# Designing a minibinder for YbeY

The target is the rRNA maturation RNase YbeY from Tissierellales.

Target sequence: MELYIDNRQNQIDIDDNTEELLRKIAVVCLNIEGYGLDWEISVSFVTNDEIQELNREFRGKDEPTDVLSFPFEDEFGIGERMLGDIVISTEKVLQQAEDLGHSLQREISYLAVHSMFHLMGYDHLEAEEKKEMRSKEKKAMKELGIFKDQEVEP

Starting binder: SAEEERALLELAVRLIKEKVAAGASSLSNLLVQVVQSHPALKEFMKKRVAALTEEDRRRRASGEDDDQ

Backbone model:
Amino acid sequence: MELYIDNRQNQIDIDDNTEELLRKIAVVCLNIEGYGLDWEISVSFVTNDEIQELNREFRGKDEPTDVLSFPFEDEFGIGERMLGDIVISTEKVLQQAEDLGHSLQREISYLAVHSMFHLMGYDHLEAEEKKEMRSKEKKAMKELGIFKDQEVEP
Amino acid sequence: SAEEERALLELAVRLIKEKVAAGASSLSNLLVQVVQSHPALKEFMKKRVAALTEEDRRRRASGEDDDQ
């Protein structure tokens, strides 16, 4: 498993602890879905301005959002093993962590977990699929020990 | 169609490999750049891109994490 981090913002320090957490998240989510670990994943940390441009271009919404997921996985096994790109606005993370009373790490973790399942094909819509995705998210957060039972890392 | 989706994914992979061979330094910048630079890939990706829903955000805000 290869994780690539592209830090294009200075609102939050993306340190080694955050990178290690993202690696754990990717591994846990891949294991839950039985994908194996032969995958490449990109995580990009950006500003509100940059994610707003992407949101406008790809979703037709000219406003910032917290996360965008760009899946590249294919069903045909073309052999590239590129799962996709997860784009996170750190300004939205700061706002949402404050609004929810969560640590930054907990907020990043939730967005990353959610995005991983979208990259793996949970992209909708139907109530049954949404319910299954939500169940998988809860399982991942529990295995990581972040959501309810753990202090975020120091 | 499935044929068209397969062809678009093959195109995306080919374009990424060409940029890597031309000396691009990082995968993380290439995925979105390739999609942005090719109108058919962009239209294809518009159908696949996702964001957190308002329902999910409200559920988290209410503290309804009644899991374990």

All structures and effects on binding described here were predicted by computation, and none has been tested by experiment.

## Around target Phe72

Trial 1 combined L31M+R48Y. Binder Leu31 lay against target Phe72 and Asp85, while binder Arg48 touched Pro71 and hydrogen-bonded to the target backbone at Pro71 and Glu73. The pair scored about level with the starting design, which remained the baseline. Met31 reached further, to target Ser42, Met82 and Gly84, and Tyr48 kept the proline contact without the hydrogen bonds. A gain and a loss may have cancelled, or both may have been minor.

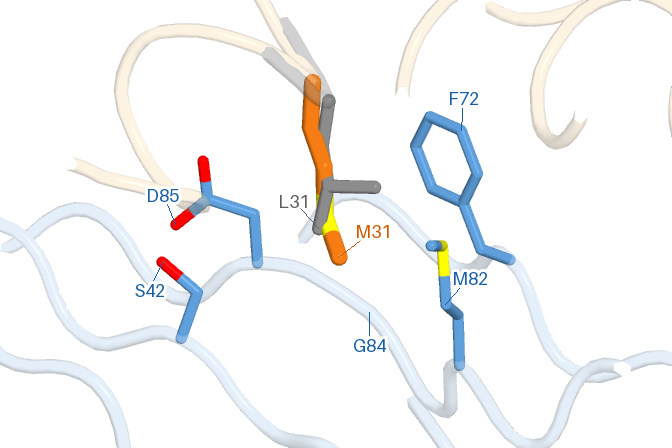
L31M beside target Ser42, Phe72, Met82, Gly84 and Asp85, with the old side chain gray, the new one orange and target residues blue. These views use one predicted model apiece and draw its polar contacts as dashes; a bond that most other predictions lack is treated as absent in the text.

Trial 2 made V13H in the binder's first helix, where valine only grazed target Ile78 and Met82. The calculation showed no real preference, and the baseline stayed. His13 rested against both residues and hydrogen-bonded to the backbone of target Phe72, perhaps only repaying the cost of partly burying a polar ring.

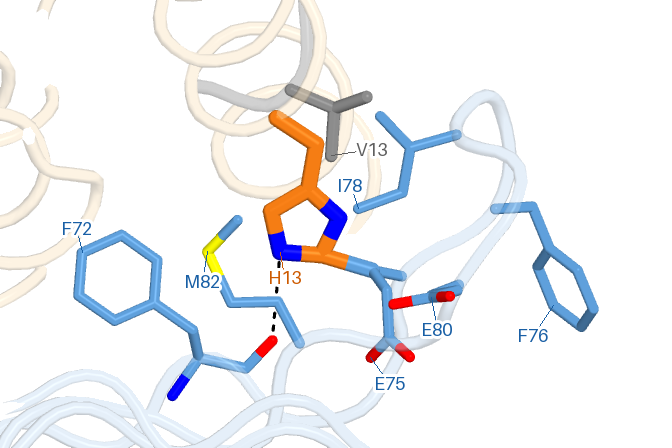
V13H among target Phe72, Ile78, Glu80 and Met82.

## The target's aromatic patch and the His114 helix

Trial 3 joined M45W+L52M. Met45, in the binder's third helix, sat against target Phe58, Phe70, Pro71 and Phe72; Leu52, in the following loop, touched target Asp66, Tyr110 and His114. The calculation favored the pair, and it became the baseline. Trp45 kept the phenylalanine contacts and hydrogen-bonded to the Pro71 backbone, as suits a broad ring with an NH donor. Met52 settled against target Val67, Leu111 and His114, a greasier setting. Either mutation could have supplied the gain.

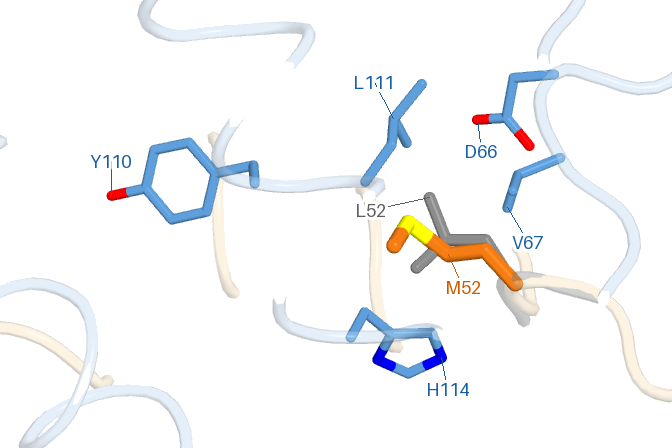
L52M with target Asp66, Val67, Tyr110, Leu111 and His114.

Trial 4 tried V13H on this baseline, where binder Val13 touched target Phe72 and Gly79. The result was inferior by the score and was dropped. His13 contacted target Phe72, Ile78, Glu80 and Met82 but made no hydrogen bond, and binder Lys17 lost its bond to the Glu80 backbone. The ring may have been enclosed without a polar partner to compensate.

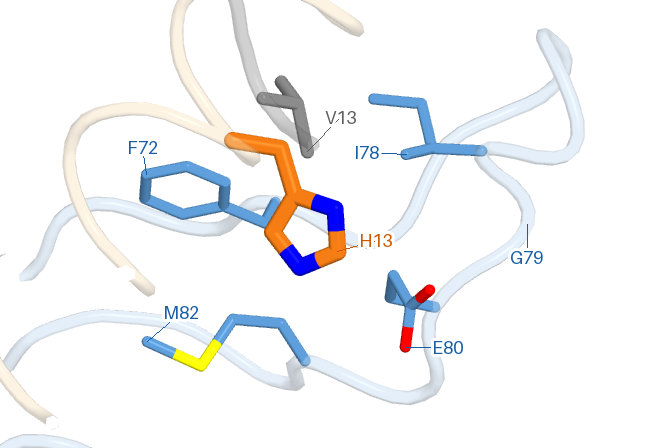
V13H with target Phe72, Ile78, Gly79, Glu80 and Met82.

## The binder's loops and tail

Trial 5 paired A50V+E64L. Binder Ala50 made a backbone-to-backbone hydrogen bond with target Ser69 and touched His118, while Glu64, in the binder's tail, brushed target Lys138. This design was superior by the score, and both mutations were carried forward. Val50 kept alanine's contacts, plausibly covering the histidine more fully, and Leu64 merely skimmed target Phe147. The binder also shifted, bringing its Leu9 onto target Phe72 and Phe76, so the benefit could not be traced to one site.

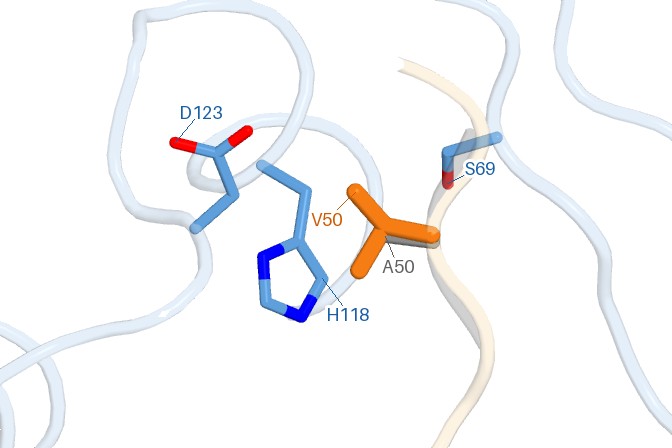
A50V near target Ser69, His118 and Asp123.

Trial 6 introduced V50S+M52D, replacing the binder's valine at target Ser69 and His118 and its methionine at target Val67, Leu111 and His114. The calculation disfavored the pair, leaving the baseline in place. Ser50 added a hydrogen bond to target Asp123 and Asp52 one to His114, but Asp52 left Val67 and Leu111 and sat near the negative Asp66. The binder shifted as well. Charge repulsion and lost hydrophobic packing probably outweighed the new bonds.

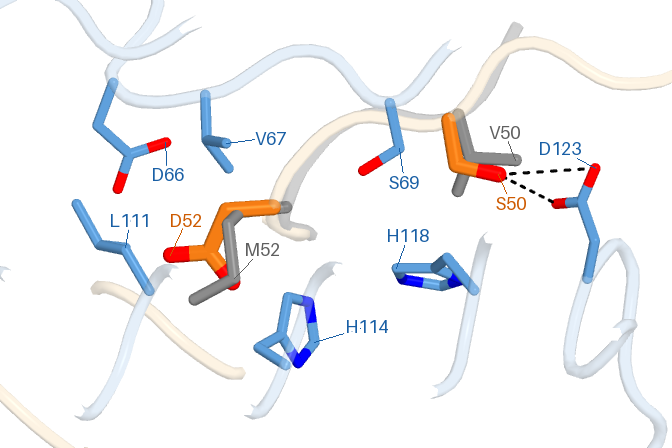
V50S+M52D with target Asp66, Ser69, Leu111, His114, His118 and Asp123.

Trial 7 tested L27I+D66N. Binder Leu27 leaned on target Tyr4, and the binder's own Asp66 hardly reached target Lys138. The score placed this design as inferior, and it was set aside. Ile27 moved to target Ser42, Phe72, Met82 and Asp85, while Asn66 had no stable partner. In the shifted complex, binder Leu9 lost target Phe72 and Phe76. Isoleucine's branching close to the backbone may have reshaped the loop, though it was not tested alone.

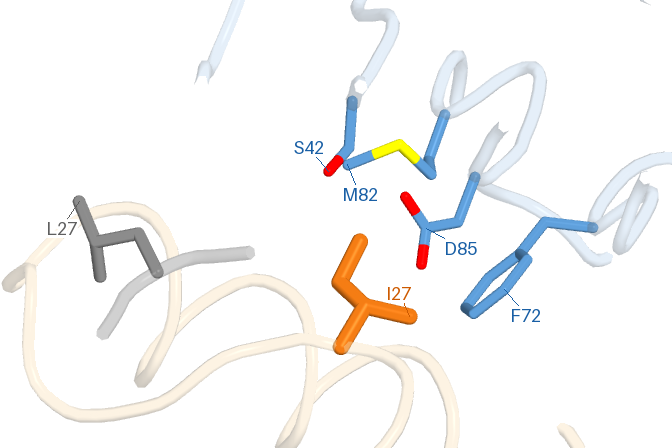
L27I with target Ser42, Phe72, Met82 and Asp85, the old binder overlaid on the new pose.

## Around target Phe58

Trial 8 brought together E5D+Q36M. Binder Glu5 touched target Phe76 near the like-charged Glu75; Gln36, in the binder's second helix, lay on target Leu54 and Phe58 and hydrogen-bonded to Glu57. The score was essentially unchanged, and neither mutation was kept. Asp5 had the same neighbors as glutamate. Met36 gave up the hydrogen bond but lay along Leu54, Glu57 and Phe58, suggesting that a slender, flexible side chain could serve without that bond.

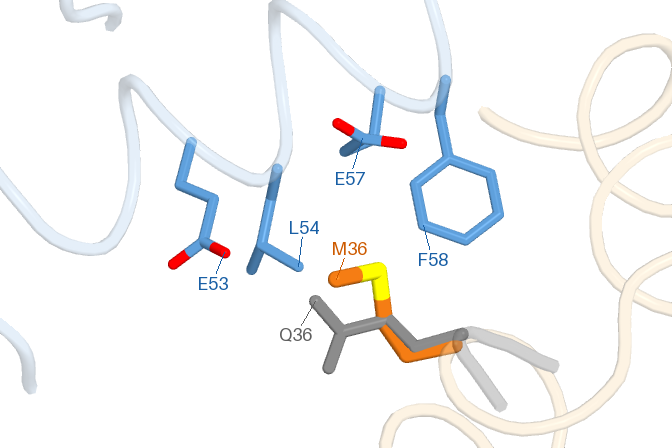
Q36M against target Glu53, Leu54, Glu57 and Phe58.

Trial 9 made Q36Y+L64N, exchanging the same binder glutamine and the tail leucine that skimmed target Phe147. The calculation strongly disfavored the design, and it was discarded. Tyr36 contacted target Phe58 and Phe70, leaving Leu54 and Glu57, while Asn64 found no lasting contact. Binder Asn29 also lost its backbone hydrogen bond to target Ser42. A rigid ring may have fitted poorly at position 36, although the tail mutation could have contributed.

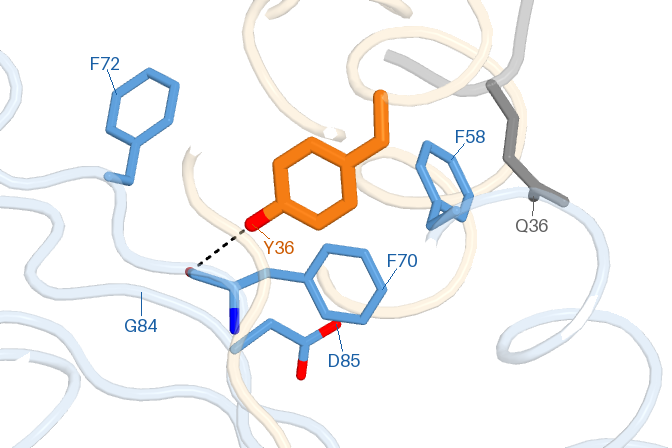
Q36Y with target Phe58, Phe70, Phe72 and Asp85, the old binder superimposed on the new pose.

Trial 10 combined V49T+D65M. Binder Val49 nestled among target Phe58, Arg59, Leu68 and Phe70, whereas binder Asp65 had no consistent partner. The pair was far inferior by the score and was not retained. Thr49 lost Leu68, Met65 touched target Lys138, and the binder shifted. Threonine resembles valine in shape but replaces a methyl with a hydroxyl, so the likely cost was placing a polar group in a largely hydrophobic pocket.

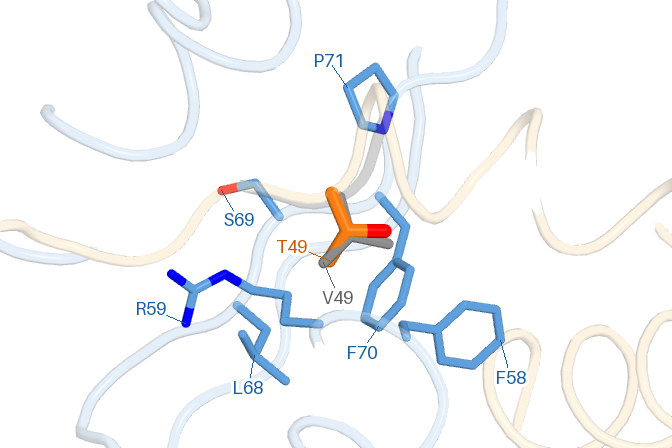
V49T among target Phe58, Arg59, Leu68 and Phe70.

## The target's Phe72–Met82 loop and sheet

Trial 11 applied V13H to the current baseline, in which binder Val13 touched target Phe72. The calculation rated the two designs about equal, so valine stayed. His13 added target Ile78, Gly79 and Glu80 and hydrogen-bonded to the Ile78 backbone. As in trial 2, a backbone partner may have made the histidine tolerable without making it useful.

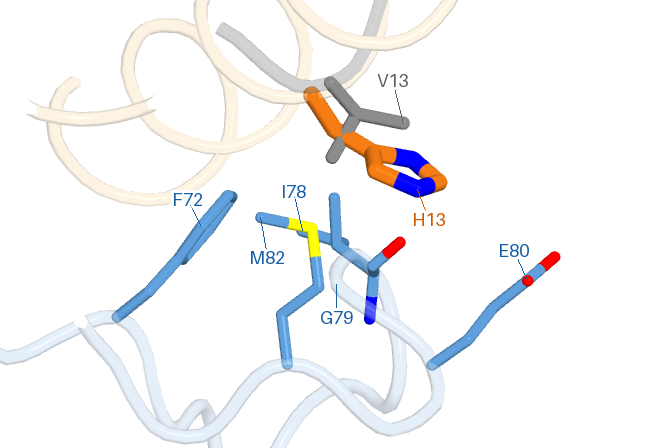
V13H beside target Phe72, Ile78, Gly79 and Glu80.

Trial 12 made L27K at the binder loop residue resting on target Tyr4. It was favored by the calculation and entered the baseline. Lys27 stayed on Tyr4 and formed a salt bridge with target Glu40, while binder Asn29 gained a hydrogen bond to target Ser44. Lysine probably suited the site because its hydrocarbon stem could cover the ring while its charged tip reached the acid. With no accompanying mutation, the credit belonged to L27K.

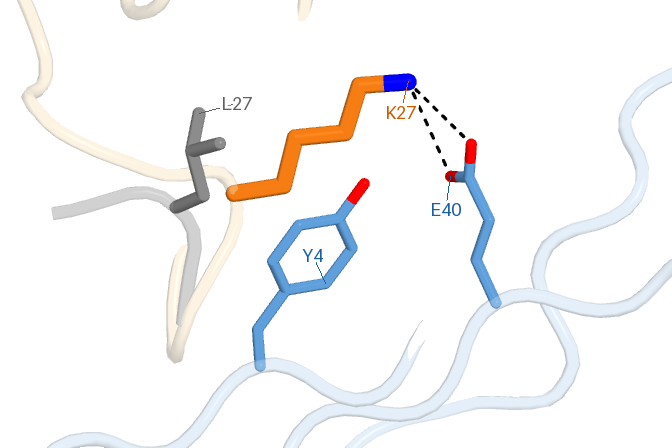
L27K with target Tyr4 and Glu40.

## Contacts along the binder's helices

Trial 13 paired I16T+R60L. Binder Ile16 touched target Met82; Arg60, in the binder's fourth helix, lay on target Leu100 and Tyr110 and formed a salt bridge with Glu107. The design proved inferior by the score and was dropped. Thr16 still touched Met82, but Leu60 kept only Tyr110. Losing arginine's reach and charge was the more visible cost, though the smaller, more polar threonine may also have mattered.

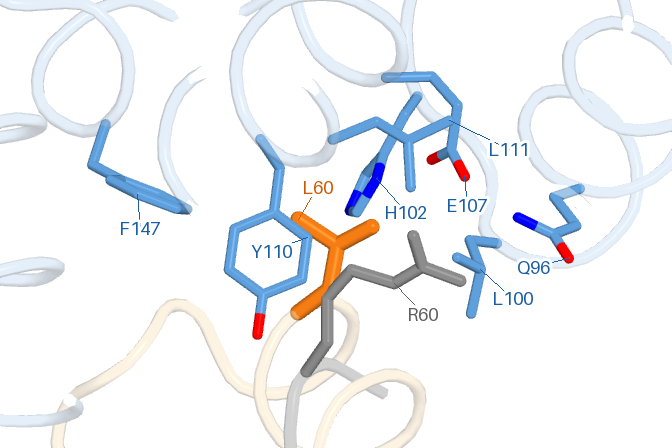
R60L near target Leu100, Glu107 and Tyr110.

Trial 14 put L31F+Q36H into the binder's second helix. Leu31 contacted target Phe70, Phe72 and Met82 and hydrogen-bonded through its backbone to Asp85, while Gln36 held target Leu54, Glu57 and Phe58. This pair was heavily disfavored by the calculation, and the baseline stood. Phe31 stayed in the same patch without the Asp85 bond; His36 lost Leu54 and the Glu57 hydrogen bond. Binder Val35 and Trp45 both came off target Phe70. Since methionine had been tolerated at each position, rigid rings may have crowded the surrounding packing.

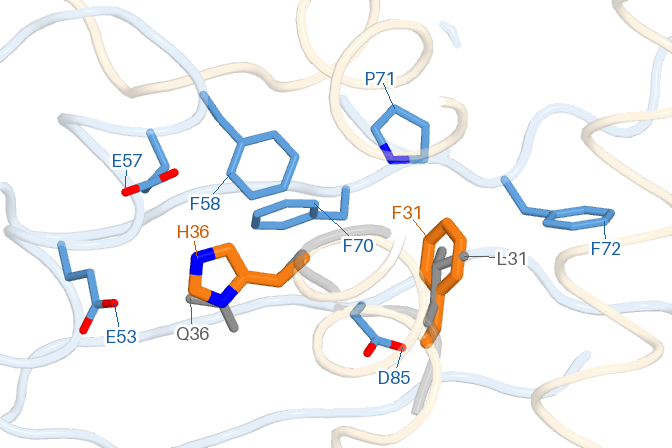
L31F+Q36H with target Glu57, Phe58, Phe70, Phe72 and Asp85.

Trial 15 tested V13H+F44L. Binder Val13 now touched target Phe72 and Glu80, and binder Phe44 had no persistent target contact. The combination was superior by the score and became the baseline. His13 hydrogen-bonded to target Asp74 and lay against Phe76, and binder Arg6 gained a salt bridge with target Glu75. Leu44 made no steady contact either. Because V13H alone had never helped, F44L may have adjusted the binder's own packing, or L27K may have changed the setting; the contacts could not decide this.

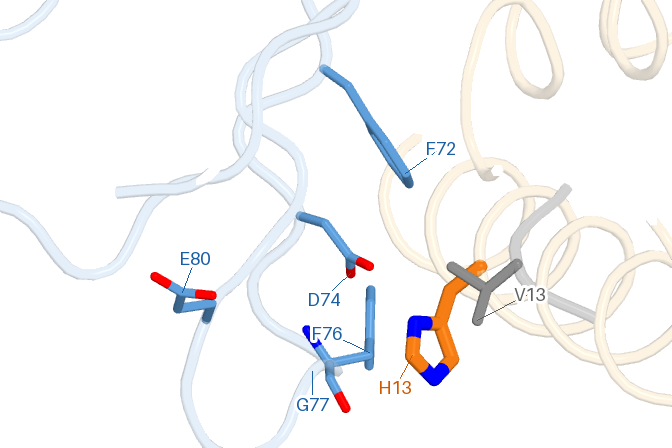
V13H with target Phe72, Asp74, Phe76 and Glu80.

## Along target His114, His118 and Arg134

Trial 16 joined V50W+M52H. Binder Val50 bonded to the backbone of target Ser69 and touched His118, and binder Met52 lay against target Tyr110, Leu111 and His114. The calculation disfavored the change, and it was not adopted. Trp50 kept the backbone bond and added one to His118; His52 hydrogen-bonded to target Asp66 and Tyr110 but left Leu111. Farther away, binder His13 lost its bond to target Asp74. As in trial 6, new polar bonds apparently could not replace methionine's packing, though tryptophan's bulk was another possible cause.

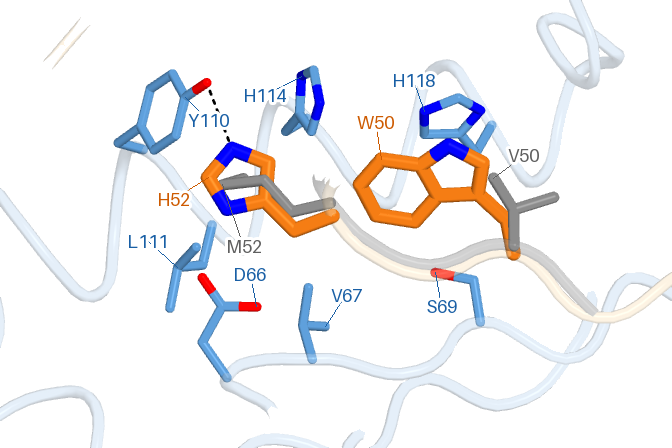
V50W+M52H with target Asp66, Ser69, Tyr110, Leu111, His114 and His118.

Trial 17 made E10Q+R59M. Binder Glu10 rested on target Phe76, and binder Arg59 lay against target Arg134 despite their shared positive charge. The score barely moved, so the baseline was retained. Gln10 and Met59 kept the same partners. Removing the like-charge pairing brought no evident benefit, perhaps because water already screened it.

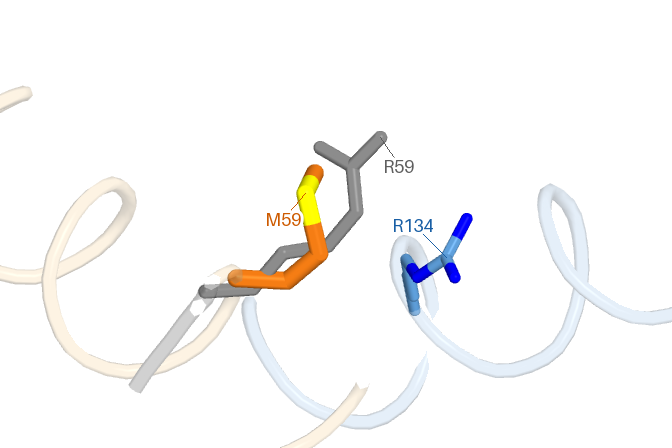
R59M beside target Arg134.

## Binder loops at target Leu68 and Tyr4

Trial 18 combined S26A+V49E. Binder Ser26 only brushed target Tyr4, while binder Val49 occupied the pocket of target Phe58, Arg59, Leu68 and Phe70. By the score, the design was inferior by a wide margin, and it was discarded. Ala26 had no steady contact. Glu49 formed a salt bridge with Arg59 but lost Phe58 and Leu68. Together with trial 10, this suggested that the pocket needed a nonpolar occupant, even with a charged partner at its rim.

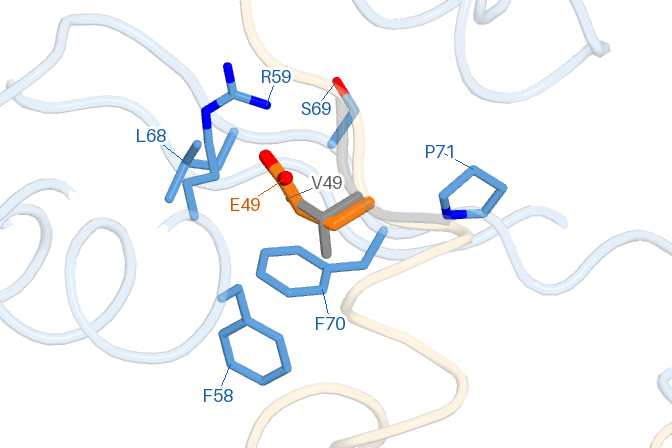
V49E among target Phe58, Arg59, Leu68 and Phe70.

Trial 19 made S28Y, replacing a binder serine that touched target Tyr4 and Asp6. It was disfavored by the calculation, and serine stayed. Tyr28 added target Ile5, but binder Lys27 lost its packing against Glu40, Leu31 against Asp85 and Val35 against Phe70. The larger ring probably displaced neighbors that were already well seated.

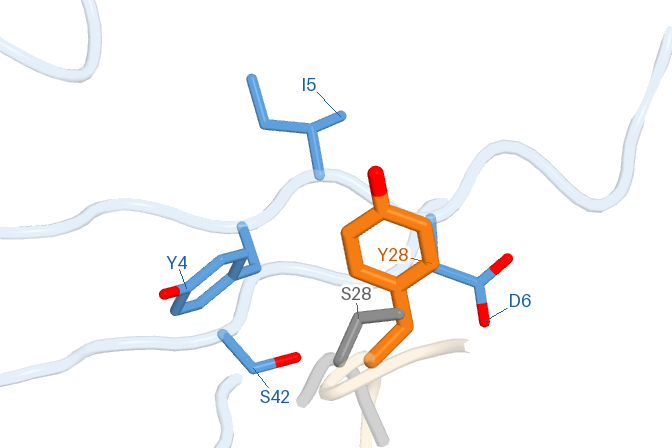
S28Y with target Tyr4, Ile5, Asp6 and Ser42.

## What YbeY wants from a binder

The best design came from trial 15 and carried V13H+L27K+F44L+M45W+A50V+L52M+E64L. It was far superior to the start by the score, and its interface was predicted with confidence.

Final binder: SAEEERALLELAHRLIKEKVAAGASSKSNLLVQVVQSHPALKELWKKRVVAMTEEDRRRRASGLDDDQ

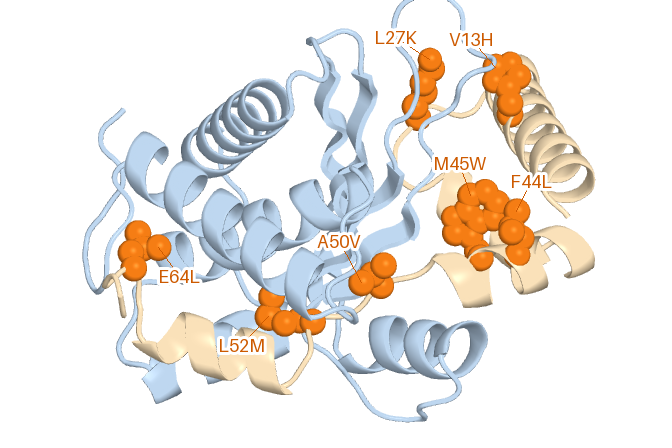
The final complex, with the target pale blue, the binder pale orange and side chains that differ from the start as orange spheres.

The predictions favor a hydrophobic center over target Phe58, Leu68, Phe70 and Phe72, supplied by binder Leu31, Val35, Trp45 and a small, nonpolar Val49. Next to it, they favor a compact side chain at binder position 50, whose backbone pairs with target Ser69, and a flexible hydrophobic one at 52, against target Leu111 and His114. Binder positions 31 and 36 appear to suit non-aromatic chains, and 28 a small one.

Around this center, the models favor long, positive side chains that both pack and meet a target acid: binder Lys27 with Tyr4 and Glu40, and probably binder Arg60 with Tyr110 and Glu107. Binder His13 appears useful only in the right setting, where it reaches target Asp74.

The calculations argue against polar residues at binder positions 49 and 52, rings at 28, 31 and 36, and new hydrogen bonds bought at the expense of hydrophobic packing. Most of these preferences came from paired mutations and are therefore less certain than those for Lys27 and against Tyr28, which were tested alone.